Target, a helicase (the sequence may be one domain of it): MYIDRNQLFKFLELDLRWPLSVNPGRATGKTFEAINTAYEFAVFKGIQAVYVASGVREMARLEKKYNELQPHVKITTYSMLETYRIGRRFSCIMFDEPSLAIKHGVNGYVSRIARENQCPIIIFGE

Starting design, a nanobody of 114 residues: QVQLVESGGGLVQAEGSLRLSCLVSGDIPSSYSMGWYRQAPGKQREFVARILGPRFIDYADSVRGRFTISKDNSKKTLYLQMGSLQPEDTAVYYCRLMSRGEYWGQGTQVTVSS

Modelled complex:
């Protein structure tokens, strides 16, 4: 499902605990759109948002590029998220790589995270 | 609460320039984003440019390279410098502030004649 920036924000406001998969198409700036939306939603809710990068190399690149959006947007990896999320509440969690989410059994695992961390989850991908 | 007042719109010929201003008044939150959106007749409101936090700037592809967003914190004012204007830039331009709430100005008309 393709969804623009305003529609994505409105979906997040519904606070659904079922993951929403979105397909931004081939548009350049997919990651930029996701992180910007996460920032605005975190500011709107007053609660940190999380962006889960595809791997450690990409996480490091994004942390450097978006350092000034901290503490509102935490950029992490799938494996680091498991420790970081313990006992935390987030405004939303965004996953950059749907193949990683599929590998870990998307519906069961991601739904558990949504419930435990009390937030909607967006999965960007195909 | 926060109030936003746009100014600087008007009629300009193609390839011309305009500078829009948005004066922010009221209790300004410590964390926010600000930006410009526009709405042409019969179309949905669309994103133009925004500043996230202190200095992250994002532009719509249709205006990148022609428009420059900036802010002056001492004057509590957001700016949009519009250059190389084309008739398709004709719209009502809205200032937006996002924080714990979403705030919009009433808009300023920009009309670009050929």
């Amino acid at each position: 499902m393709y969804i623009d920036r305003n529609q994505l924000f409105k979906f997040l406001e519904l606070d659904l605990r079922w993951p929403l998969s979105v397909n931004p198409g081939r548009a350049t700036g997919k990651t930029f759109e996701a992180i910007n939306t996460a920032y605005e939603f975190a500011v709107f809710k007053g609660i940190q948002a999380v962006y889960v990068a595809s791997g450690v190399r990409e996480m490091a690149r994004l942390e450097k590029k978006y350092n000034e959006l901290q503490p509102h947007v935490k950029i992490t990896t799938y494996s680091m998220l498991e420790t970081y999320r313990i006992g935390r509440r987030f405004s939303c969690i965004m996953f950059d790589e749907p193949s990683l989410a599929i590998k870990h059994g998307v519906n069961g695992y991601v739904s558990r995270i949504a419930r435990e961390n009390q937030c909607p989850i967006i999965i960007f991908g195909e | 609460q926060v109030q936003l007042v746009e100014s600087g719109g008007g009629l300009v010929q193609a390839e011309g320039s305009l500078r829009l201003s948005c004066l922010v008044s009221g209790d300004i939150p410590s964390s926010y984003s600000m930006g410009w959106y526009r709405q042409a007749p019969g179309k949905q409101r669309e994103f133009v440019a925004r500043i996230l936090g202190p200095r992250f700037i994002d532009y719509a592809d249709s205006v990148r390279g022609r428009f420059t967003i900036s802010k002056d914190n001492s004057k509590k004012t957001l700016y949009l410098q519009m250059g190389s204007l084309q008739p398709e830039d004709t719209a009502v331009y809205y200032c937006r502030l996002m924080s714990r709430g979403e705030y919009w100005g009433q808009g300023t008309q920009v009309t670009v004649s050929s």

Helicases use the energy of ATP to move along or unwind nucleic acids. The site on this one is mostly helical and rich in charge. Acidic Glu13, Glu33, Glu40 and Glu68 share it with basic Arg5, Lys45, Lys64 and Lys65, and between them lie greasy or aromatic residues such as Phe9, Phe32, Tyr39, Val43, Phe44, Tyr66 and Leu69. The starting nanobody meets it with all three binding loops, CDR1, CDR2 and CDR3. Every structure and every binding outcome described here is inferred by computation; none has been measured.

Replacements are always in the binder, and numbers run sequentially along each chain, not by an antibody scheme. Each design is compared with the best design so far, which at first is the starting nanobody.

## Design 1: positions 55 and 58

Two CDR2 replacements come together, p.Arg55Lys and p.Asp58Ser. The binder's Arg55 packs against the target's Glu68 and forms a salt bridge with it. Asp58 pairs with the target's Arg5, packs on Phe32 and hydrogen-bonds to Asn36.

Computed binding stays about level, so the starting nanobody remains the best design so far. Lys55 keeps both contacts with Glu68, while Ser58 gives up its old contacts for a hydrogen bond to Glu33. The likely reason for the even result is that the positive charge at 55 is preserved and one polar contact at 58 stands in for others.

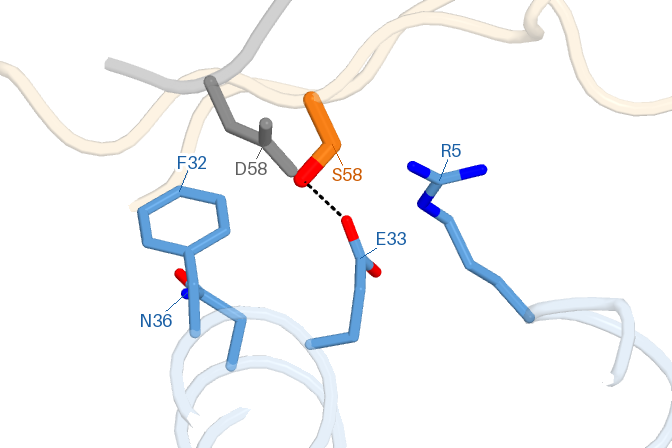
Close-up of p.Asp58Ser, with the old side chain in gray, the new one in orange and the target's Arg5, Phe32, Glu33 and Asn36 in blue. Throughout, dashed lines are the polar contacts of just the one model drawn; only those that persist from model to model count as bonds in the text.

## Design 2: positions 52 and 56

The replacements are p.Leu52Ile and p.Phe56Tyr, both in CDR2. Leu52 packs on the target's Asn36 and Tyr39. Phe56 lies against Lys65, Tyr66, Glu68 and Leu69.

This design comes out ahead in the prediction, and both replacements are carried forward. Ile52 now also reaches the target's Glu40 and Leu69. Tyr56 keeps most of its packing and adds a hydrogen bond to the backbone of Lys65. Tyrosine probably suits this spot because it keeps an aromatic ring and adds a polar group, though the pair is not tested separately.

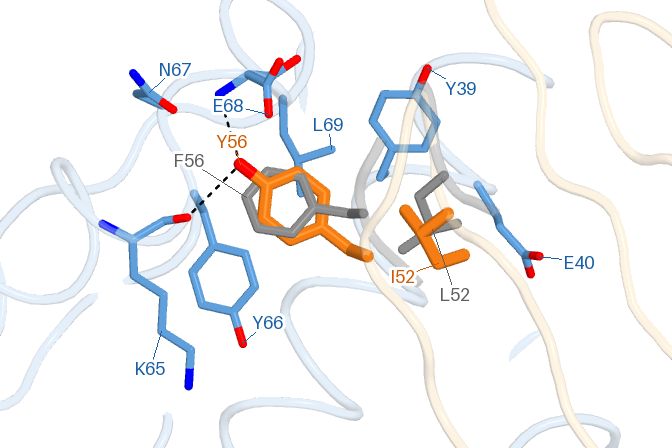
Close-up of p.Leu52Ile and p.Phe56Tyr beside the target's Tyr39, Glu40, Lys65, Tyr66, Asn67, Glu68 and Leu69.

## Design 3: positions 58 and 99

Here p.Asp58Tyr in CDR2 joins p.Ser99Pro in CDR3. Asp58 has its salt bridge with the target's Arg5, its hydrogen bond to Asn36 and packing on both Arg5 and Phe32. Ser99 shares a backbone-to-backbone hydrogen bond with Phe44.

Predicted binding is far weaker, and neither replacement is kept. The model finds no arrangement it trusts, so no new contacts can be read. One possible cause is that a bulky, uncharged tyrosine cannot replace the acid facing Arg5, but rigid proline could equally be at fault.

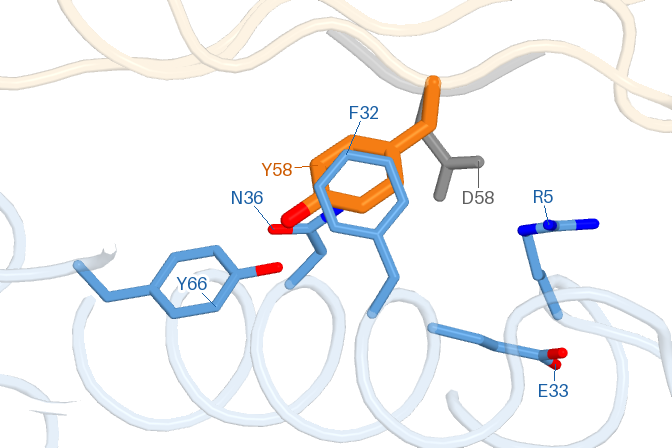
Close-up of p.Asp58Tyr laid onto the earlier design's pose, near the target's Arg5, Phe32, Glu33, Asn36 and Tyr66.

## Design 4: positions 33, 52 and 100

Each binding loop receives one replacement: p.Ser33His in CDR1, p.Ile52Tyr in CDR2 and p.Arg100Gln in CDR3. Ser33 packs on the target's Glu40 and hydrogen-bonds to it, Ile52 packs on Asn36, Tyr39, Glu40 and Leu69, and Arg100 rests on Gly46.

The predicted effect is strongly negative, and the best design so far is unchanged. Again no reliable pose emerges. Crowding is a reasonable suspicion, since histidine and tyrosine are much larger than the residues they replace, but the three changes cannot be told apart.

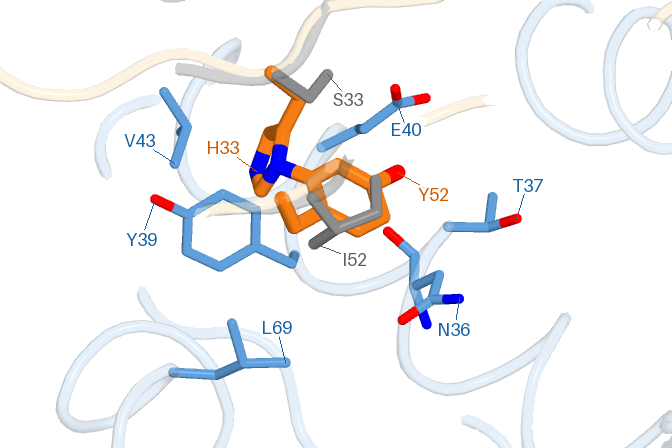
Close-up of p.Ser33His and p.Ile52Tyr laid onto the earlier design's pose, with the target's Asn36, Thr37, Tyr39, Glu40, Val43 and Leu69.

## Design 5: positions 50 and 101

The replacements are p.Arg50Gly in CDR2 and p.Gly101Lys in CDR3. Arg50 forms a salt bridge with the target's Glu40, hydrogen-bonds to Thr37 and packs on Arg5, Asn36 and Glu40, although its charge sits close to that of Arg5. Gly101 only grazes Phe44.

There is next to no change in computed binding, and neither replacement is adopted. The binder now sits differently on the target, with Gly50 just reaching Phe32 and Lys101 just reaching Asn6. These sparse contacts do not explain the level result. Because the pose has moved, it says little about whether Arg50 matters in the original one.

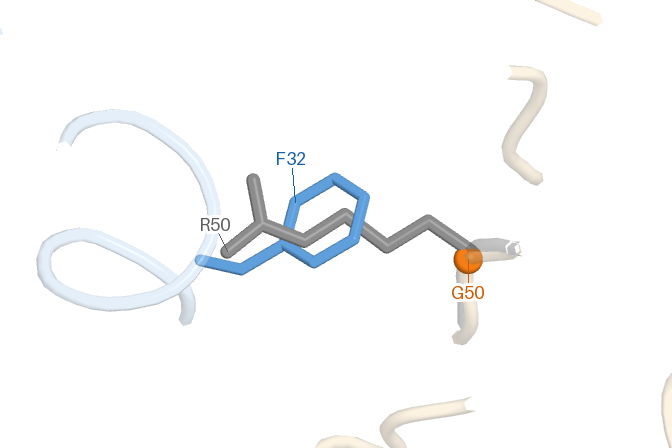
Close-up of p.Arg50Gly, with the old binder laid onto the new pose, near the target's Phe32.

## Design 6: positions 101 and 102

Two neighbors in CDR3 change, p.Gly101Ser and p.Glu102Arg. Gly101 has only a marginal contact with the target's Phe44. Glu102 sits near Glu13, where two negative charges face each other.

The design is predicted to stabilize the complex relative to the best so far, and both replacements are carried forward. Arg102 forms a salt bridge with the target's Glu13 and packs on Phe9, while Ser101 has no lasting contact. Turning a repulsion into an attraction is the likely reason, although no variant isolates position 102.

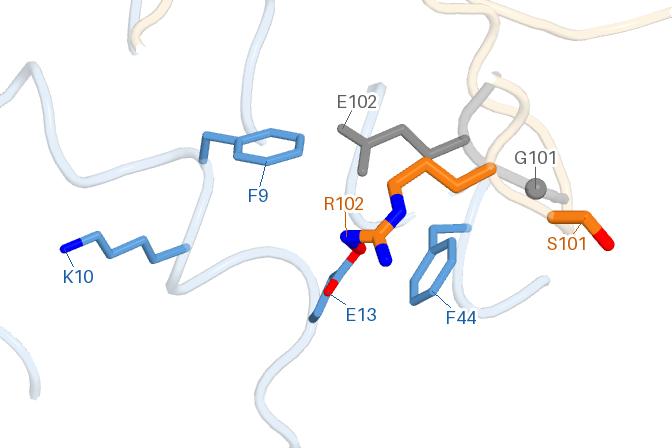
Close-up of p.Gly101Ser and p.Glu102Arg beside the target's Phe9, Lys10, Glu13 and Phe44.

## Design 7: positions 54 and 99

This design combines p.Pro54His in CDR2 with p.Ser99Met in CDR3. Pro54 packs on the target's Glu68, and Ser99 lightly touches Val43 and Phe44.

It comes out far behind in the prediction, so Pro54 and Ser99 stay. The model offers no dependable pose. Methionine is much longer than serine and may crowd the surface near Val43, but the histidine at 54 could also contribute.

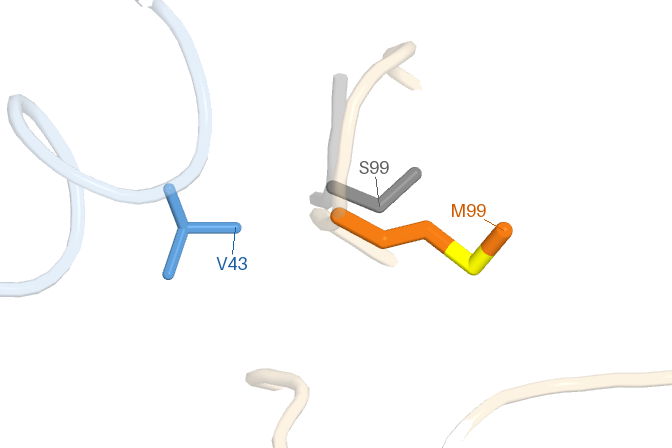
Close-up of p.Ser99Met laid onto the earlier design's pose, near the target's Val43.

## Design 8: positions 31, 53 and 99

Three small residues become alanine: p.Ser31Ala in CDR1, p.Gly53Ala in CDR2 and p.Ser99Ala in CDR3. Ser31 hydrogen-bonds to the target's His72, Gly53 brushes Tyr39, and Ser99 makes slight contact with Val43 and Phe44.

Computed binding goes down, and none of the three is kept. Ala31 packs on the target's Val43 instead, Ala53 has no steady partner, and Ala99 forms a backbone-to-backbone hydrogen bond with Phe44. The binder's Tyr37 also gains packing on Asn6. With contacts both lost and gained, the model does not show which replacement is responsible.

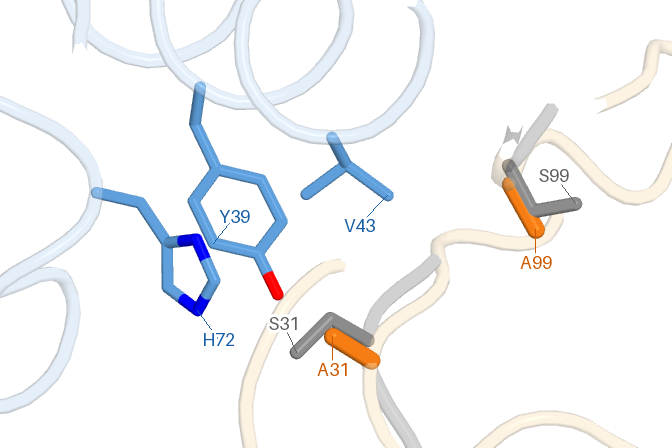
Close-up of p.Ser31Ala and p.Ser99Ala beside the target's Tyr39, Val43 and His72.

## Design 9: positions 54 and 56

In CDR2, p.Pro54Lys is paired with p.Tyr56Ile. Pro54 packs on the target's Glu68. Tyr56 packs on Phe32, Tyr66, Glu68 and Leu69 and hydrogen-bonds to the backbone of Lys65.

The pair is predicted to destabilize the complex badly, and the best design so far stands. No pose is credible enough to interpret. Isoleucine is greasy but has neither the ring nor the polar group of tyrosine, which may account for much of the loss; the part played by Lys54 is unknown.

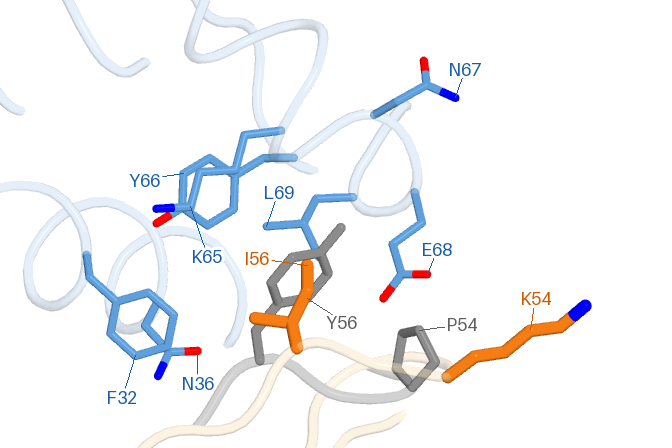
Close-up of p.Pro54Lys and p.Tyr56Ile around the target's Phe32, Asn36, Lys65, Tyr66, Asn67, Glu68 and Leu69.

## Design 10: positions 53, 58 and 59

Three CDR2 replacements are made at once: p.Gly53Ala, p.Asp58Ser and p.Tyr59Trp. Gly53 grazes the target's Tyr39, Asp58 packs on Phe32 and hydrogen-bonds to Asn36, and Tyr59 has no steady contact.

Predicted binding is stronger, and all three are carried forward. Ser58 packs on the target's Arg5 and hydrogen-bonds to Glu33, while Ala53 and Trp59 make only fleeting contacts. Elsewhere, the binder's Arg50 gains a salt bridge with Glu33 but loses its hydrogen bond to Thr37. Arg55 gains hydrogen bonds to Asn67 and the backbone of Lys65, and Ile52 loses its packing on Glu40 and Leu69. Removing a negative charge near Glu33 may help, but the credit belongs to the group.

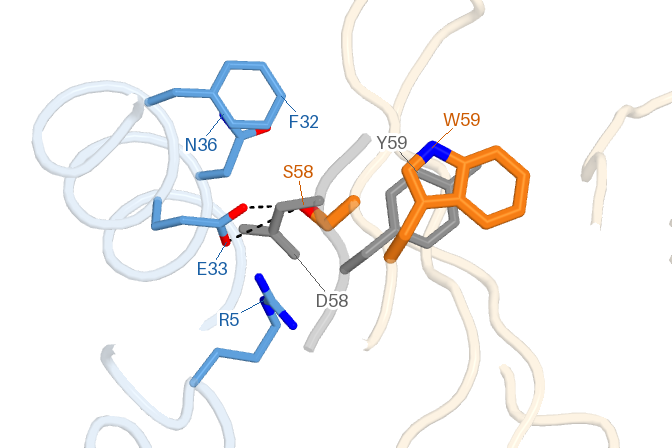
Close-up of p.Asp58Ser and p.Tyr59Trp beside the target's Arg5, Phe32, Glu33 and Asn36.

## Design 11: positions 55 and 100

The replacements are p.Arg55Leu in CDR2 and p.Arg100Ser in CDR3. Arg55 has a salt bridge with the target's Glu68 and hydrogen bonds to Asn67 and the backbone of Lys65. Arg100 hydrogen-bonds to the backbone of Phe44 and packs on Lys45 and Gly46.

The prediction puts this design far behind, and both arginines are retained. Leu55 barely reaches the target's Phe32, and Ser100 does little more than touch Val43 and Phe44. The likely reason is the loss of charge and polar contacts: leucine can supply neither, and serine is much shorter than arginine.

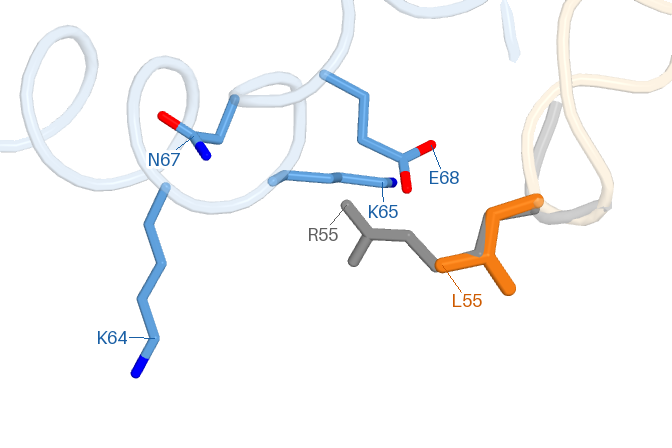
Close-up of p.Arg55Leu near the target's Lys64, Lys65, Asn67 and Glu68.

## Design 12: positions 31 and 99

Now p.Ser31Ala in CDR1 and p.Ser99Ala in CDR3 are made without any change at 53. Ser31 packs on the target's Val43 and hydrogen-bonds to His72. Ser99 has light contact with Val43 and Phe44.

The two designs are nearly tied in computed binding, and the serines stay. Ala31 packs on Val43 and His72 but loses the hydrogen bond, while Ala99 gains a backbone-to-backbone one with Phe44. That exchange may explain the balance. Design 8 made the same two changes in a different background, so the comparison does not pin its setback on position 53.

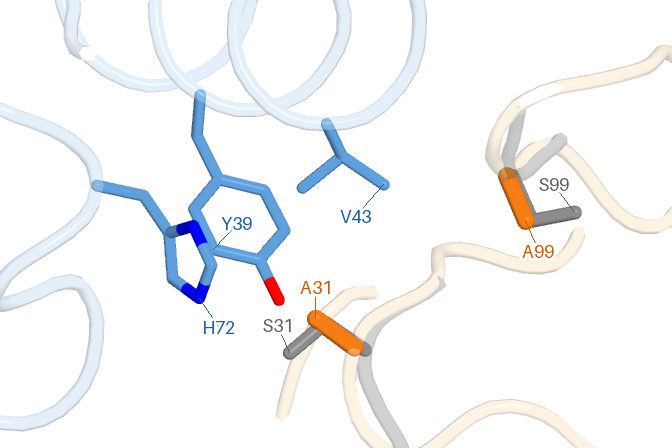
Close-up of p.Ser31Ala and p.Ser99Ala with the target's Tyr39, Val43 and His72.

## Design 13: positions 54 and 99

This design pairs p.Pro54Glu in CDR2 with p.Ser99Ala in CDR3. Pro54 no longer has a steady target contact in the best design so far, and Ser99 still only skims Val43 and Phe44.

The predicted effect is close to neutral, and neither replacement is carried forward. Glu54 finds no steady partner either. Ala99 again forms the backbone-to-backbone hydrogen bond with the target's Phe44, and the binder's Arg102 gains packing on Phe44, but Arg55 loses its hydrogen bonds to Asn67 and the Lys65 backbone. These gains and losses may roughly cancel.

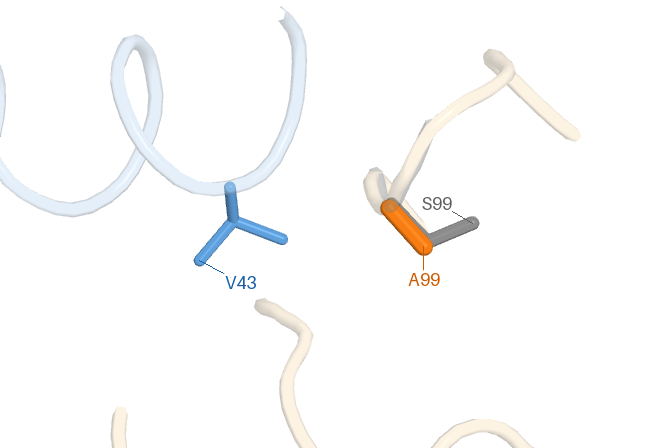
Close-up of p.Ser99Ala near the target's Val43.

## Design 14: positions 53 and 58

Two CDR2 positions change again, through p.Ala53His and p.Ser58Asp. Ala53 just touches the target's Glu68. Ser58 packs on Arg5 and hydrogen-bonds to Glu33.

Predicted binding is much weaker, so Ala53 and Ser58 remain. Asp58 forms a salt bridge with the target's Arg5, and His53 makes a backbone hydrogen bond to Tyr39. Against that, the binder's Arg50 loses its salt bridge with Glu33, Arg55 its hydrogen bond to Asn67, and Arg100 its hydrogen bond to the Phe44 backbone. A negative charge brought back near Glu33 may be part of the cause, but His53 is not ruled out.

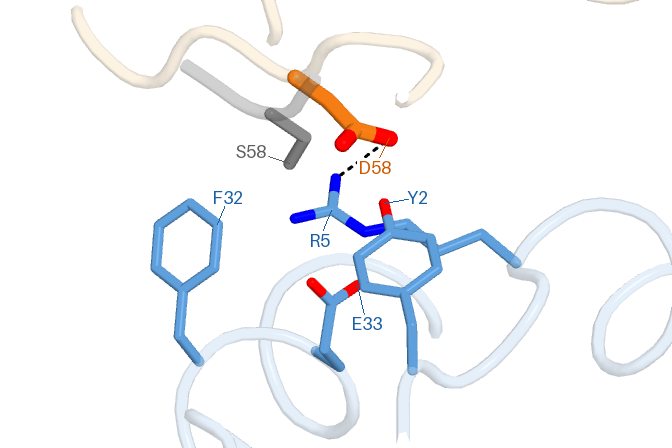
Close-up of p.Ser58Asp beside the target's Tyr2, Arg5, Phe32 and Glu33.

## Design 15: positions 50 and 56

The CDR2 replacements are p.Arg50Val and p.Tyr56Met. Arg50 forms salt bridges with the target's Glu33 and Glu40. Tyr56 packs on Phe32, Tyr66, Glu68 and Leu69 and hydrogen-bonds to the Lys65 backbone.

This design falls far behind in the prediction, and neither change is kept. The binder shifts to another pose, where Val50 scarcely meets the target's Leu16 and Met56 packs on Met1, Gln7, Leu8, Leu20 and Val22. Valine cannot pair with the two acids, which probably weakens the original arrangement, while Met56 finds greasy company elsewhere.

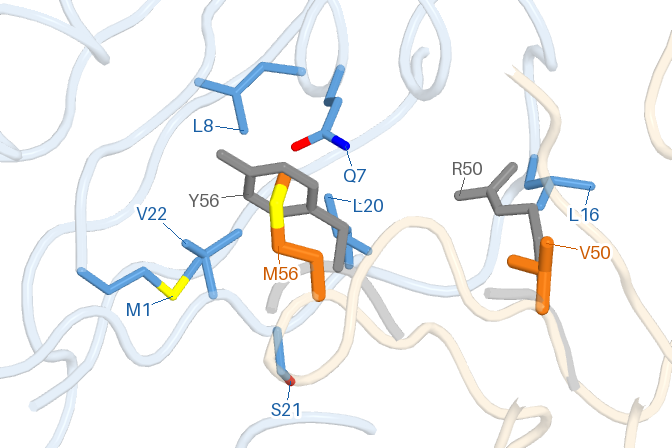
Close-up of p.Arg50Val and p.Tyr56Met, with the old binder laid onto the new pose, near the target's Met1, Gln7, Leu8, Leu16, Leu20, Ser21 and Val22.

## Design 16: positions 59 and 101

The replacements are p.Trp59Gln in CDR2 and p.Ser101Tyr in CDR3. Both old residues sit at the edge of the interface: Trp59 barely meets the target's Arg5, and Ser101 barely meets Phe44.

Computed binding drops sharply, and the best design so far is unchanged. No trustworthy pose is found, and the slight contacts of the old residues do not explain so large a loss.

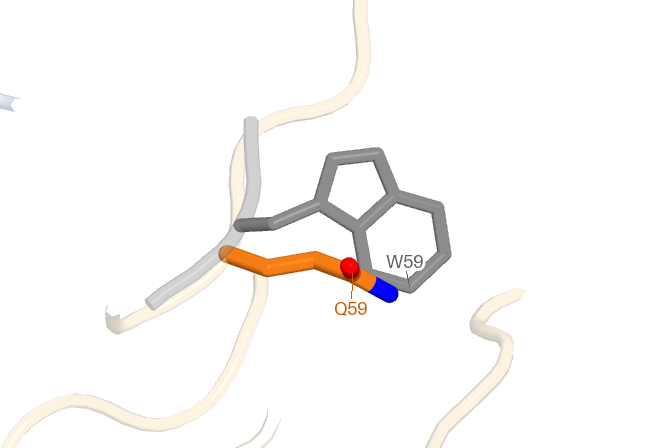
Close-up of p.Trp59Gln, with no target residue near enough to be drawn.

## The overall best

Design 10 is the overall best. It carries p.Leu52Ile, p.Gly53Ala, p.Phe56Tyr, p.Asp58Ser, p.Tyr59Trp, p.Gly101Ser and p.Glu102Arg, and is predicted to bind far better than the starting nanobody. Confidence in its modelled interface is only moderate.

Final design: QVQLVESGGGLVQAEGSLRLSCLVSGDIPSSYSMGWYRQAPGKQREFVARIIAPRYISWADSVRGRFTISKDNSKKTLYLQMGSLQPEDTAVYYCRLMSRSRYWGQGTQVTVSS

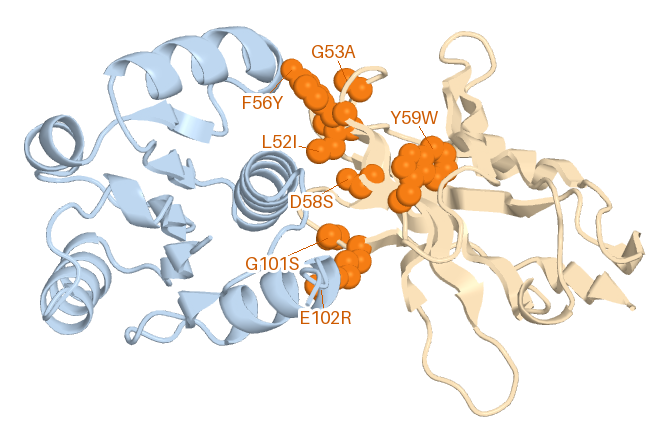
The whole final complex, with the target in pale blue, the binder in pale orange and the side chains that differ from the start as orange spheres.

## What this target wants from a binder

The predictions favor positive charge set against the target's acids. Arg50 faces Glu33 and Glu40, Arg55 faces Glu68, Arg96 faces Glu40 and Arg102 faces Glu13. Lysine appears tolerable at 55, whereas leucine there, tested alongside a change at 100, goes with a large loss. Arg100 also seems worth keeping, though both of its replacements came with others. The evidence at 50 is mixed, since glycine held level only in a different pose.

Position 56 favors an aromatic side chain with a polar group. Tyrosine packs among Phe32, Tyr66 and Leu69 and reaches the Lys65 backbone, while isoleucine and methionine both appear in designs that fall far behind. Position 52 seems to suit a mid-sized greasy residue such as isoleucine, and tyrosine there is a risk.

Small residues look safest at 33, 58 and 99. Serine at 58 can meet Glu33 without adding negative charge, and alanine at 99 is tolerated in two near-level designs, while proline and methionine accompany heavy losses. Position 101 accepts serine and perhaps lysine, but tyrosine is doubtful. Position 54 gives no clear rule, because glutamate is neutral while histidine and lysine appear only in failing pairs.

What to avoid, then, is negative charge near Glu13 or Glu33, greasy replacements for the arginines, and bulk where a small residue already fits. Most of these lessons come from combined replacements, so single changes would be the natural next check.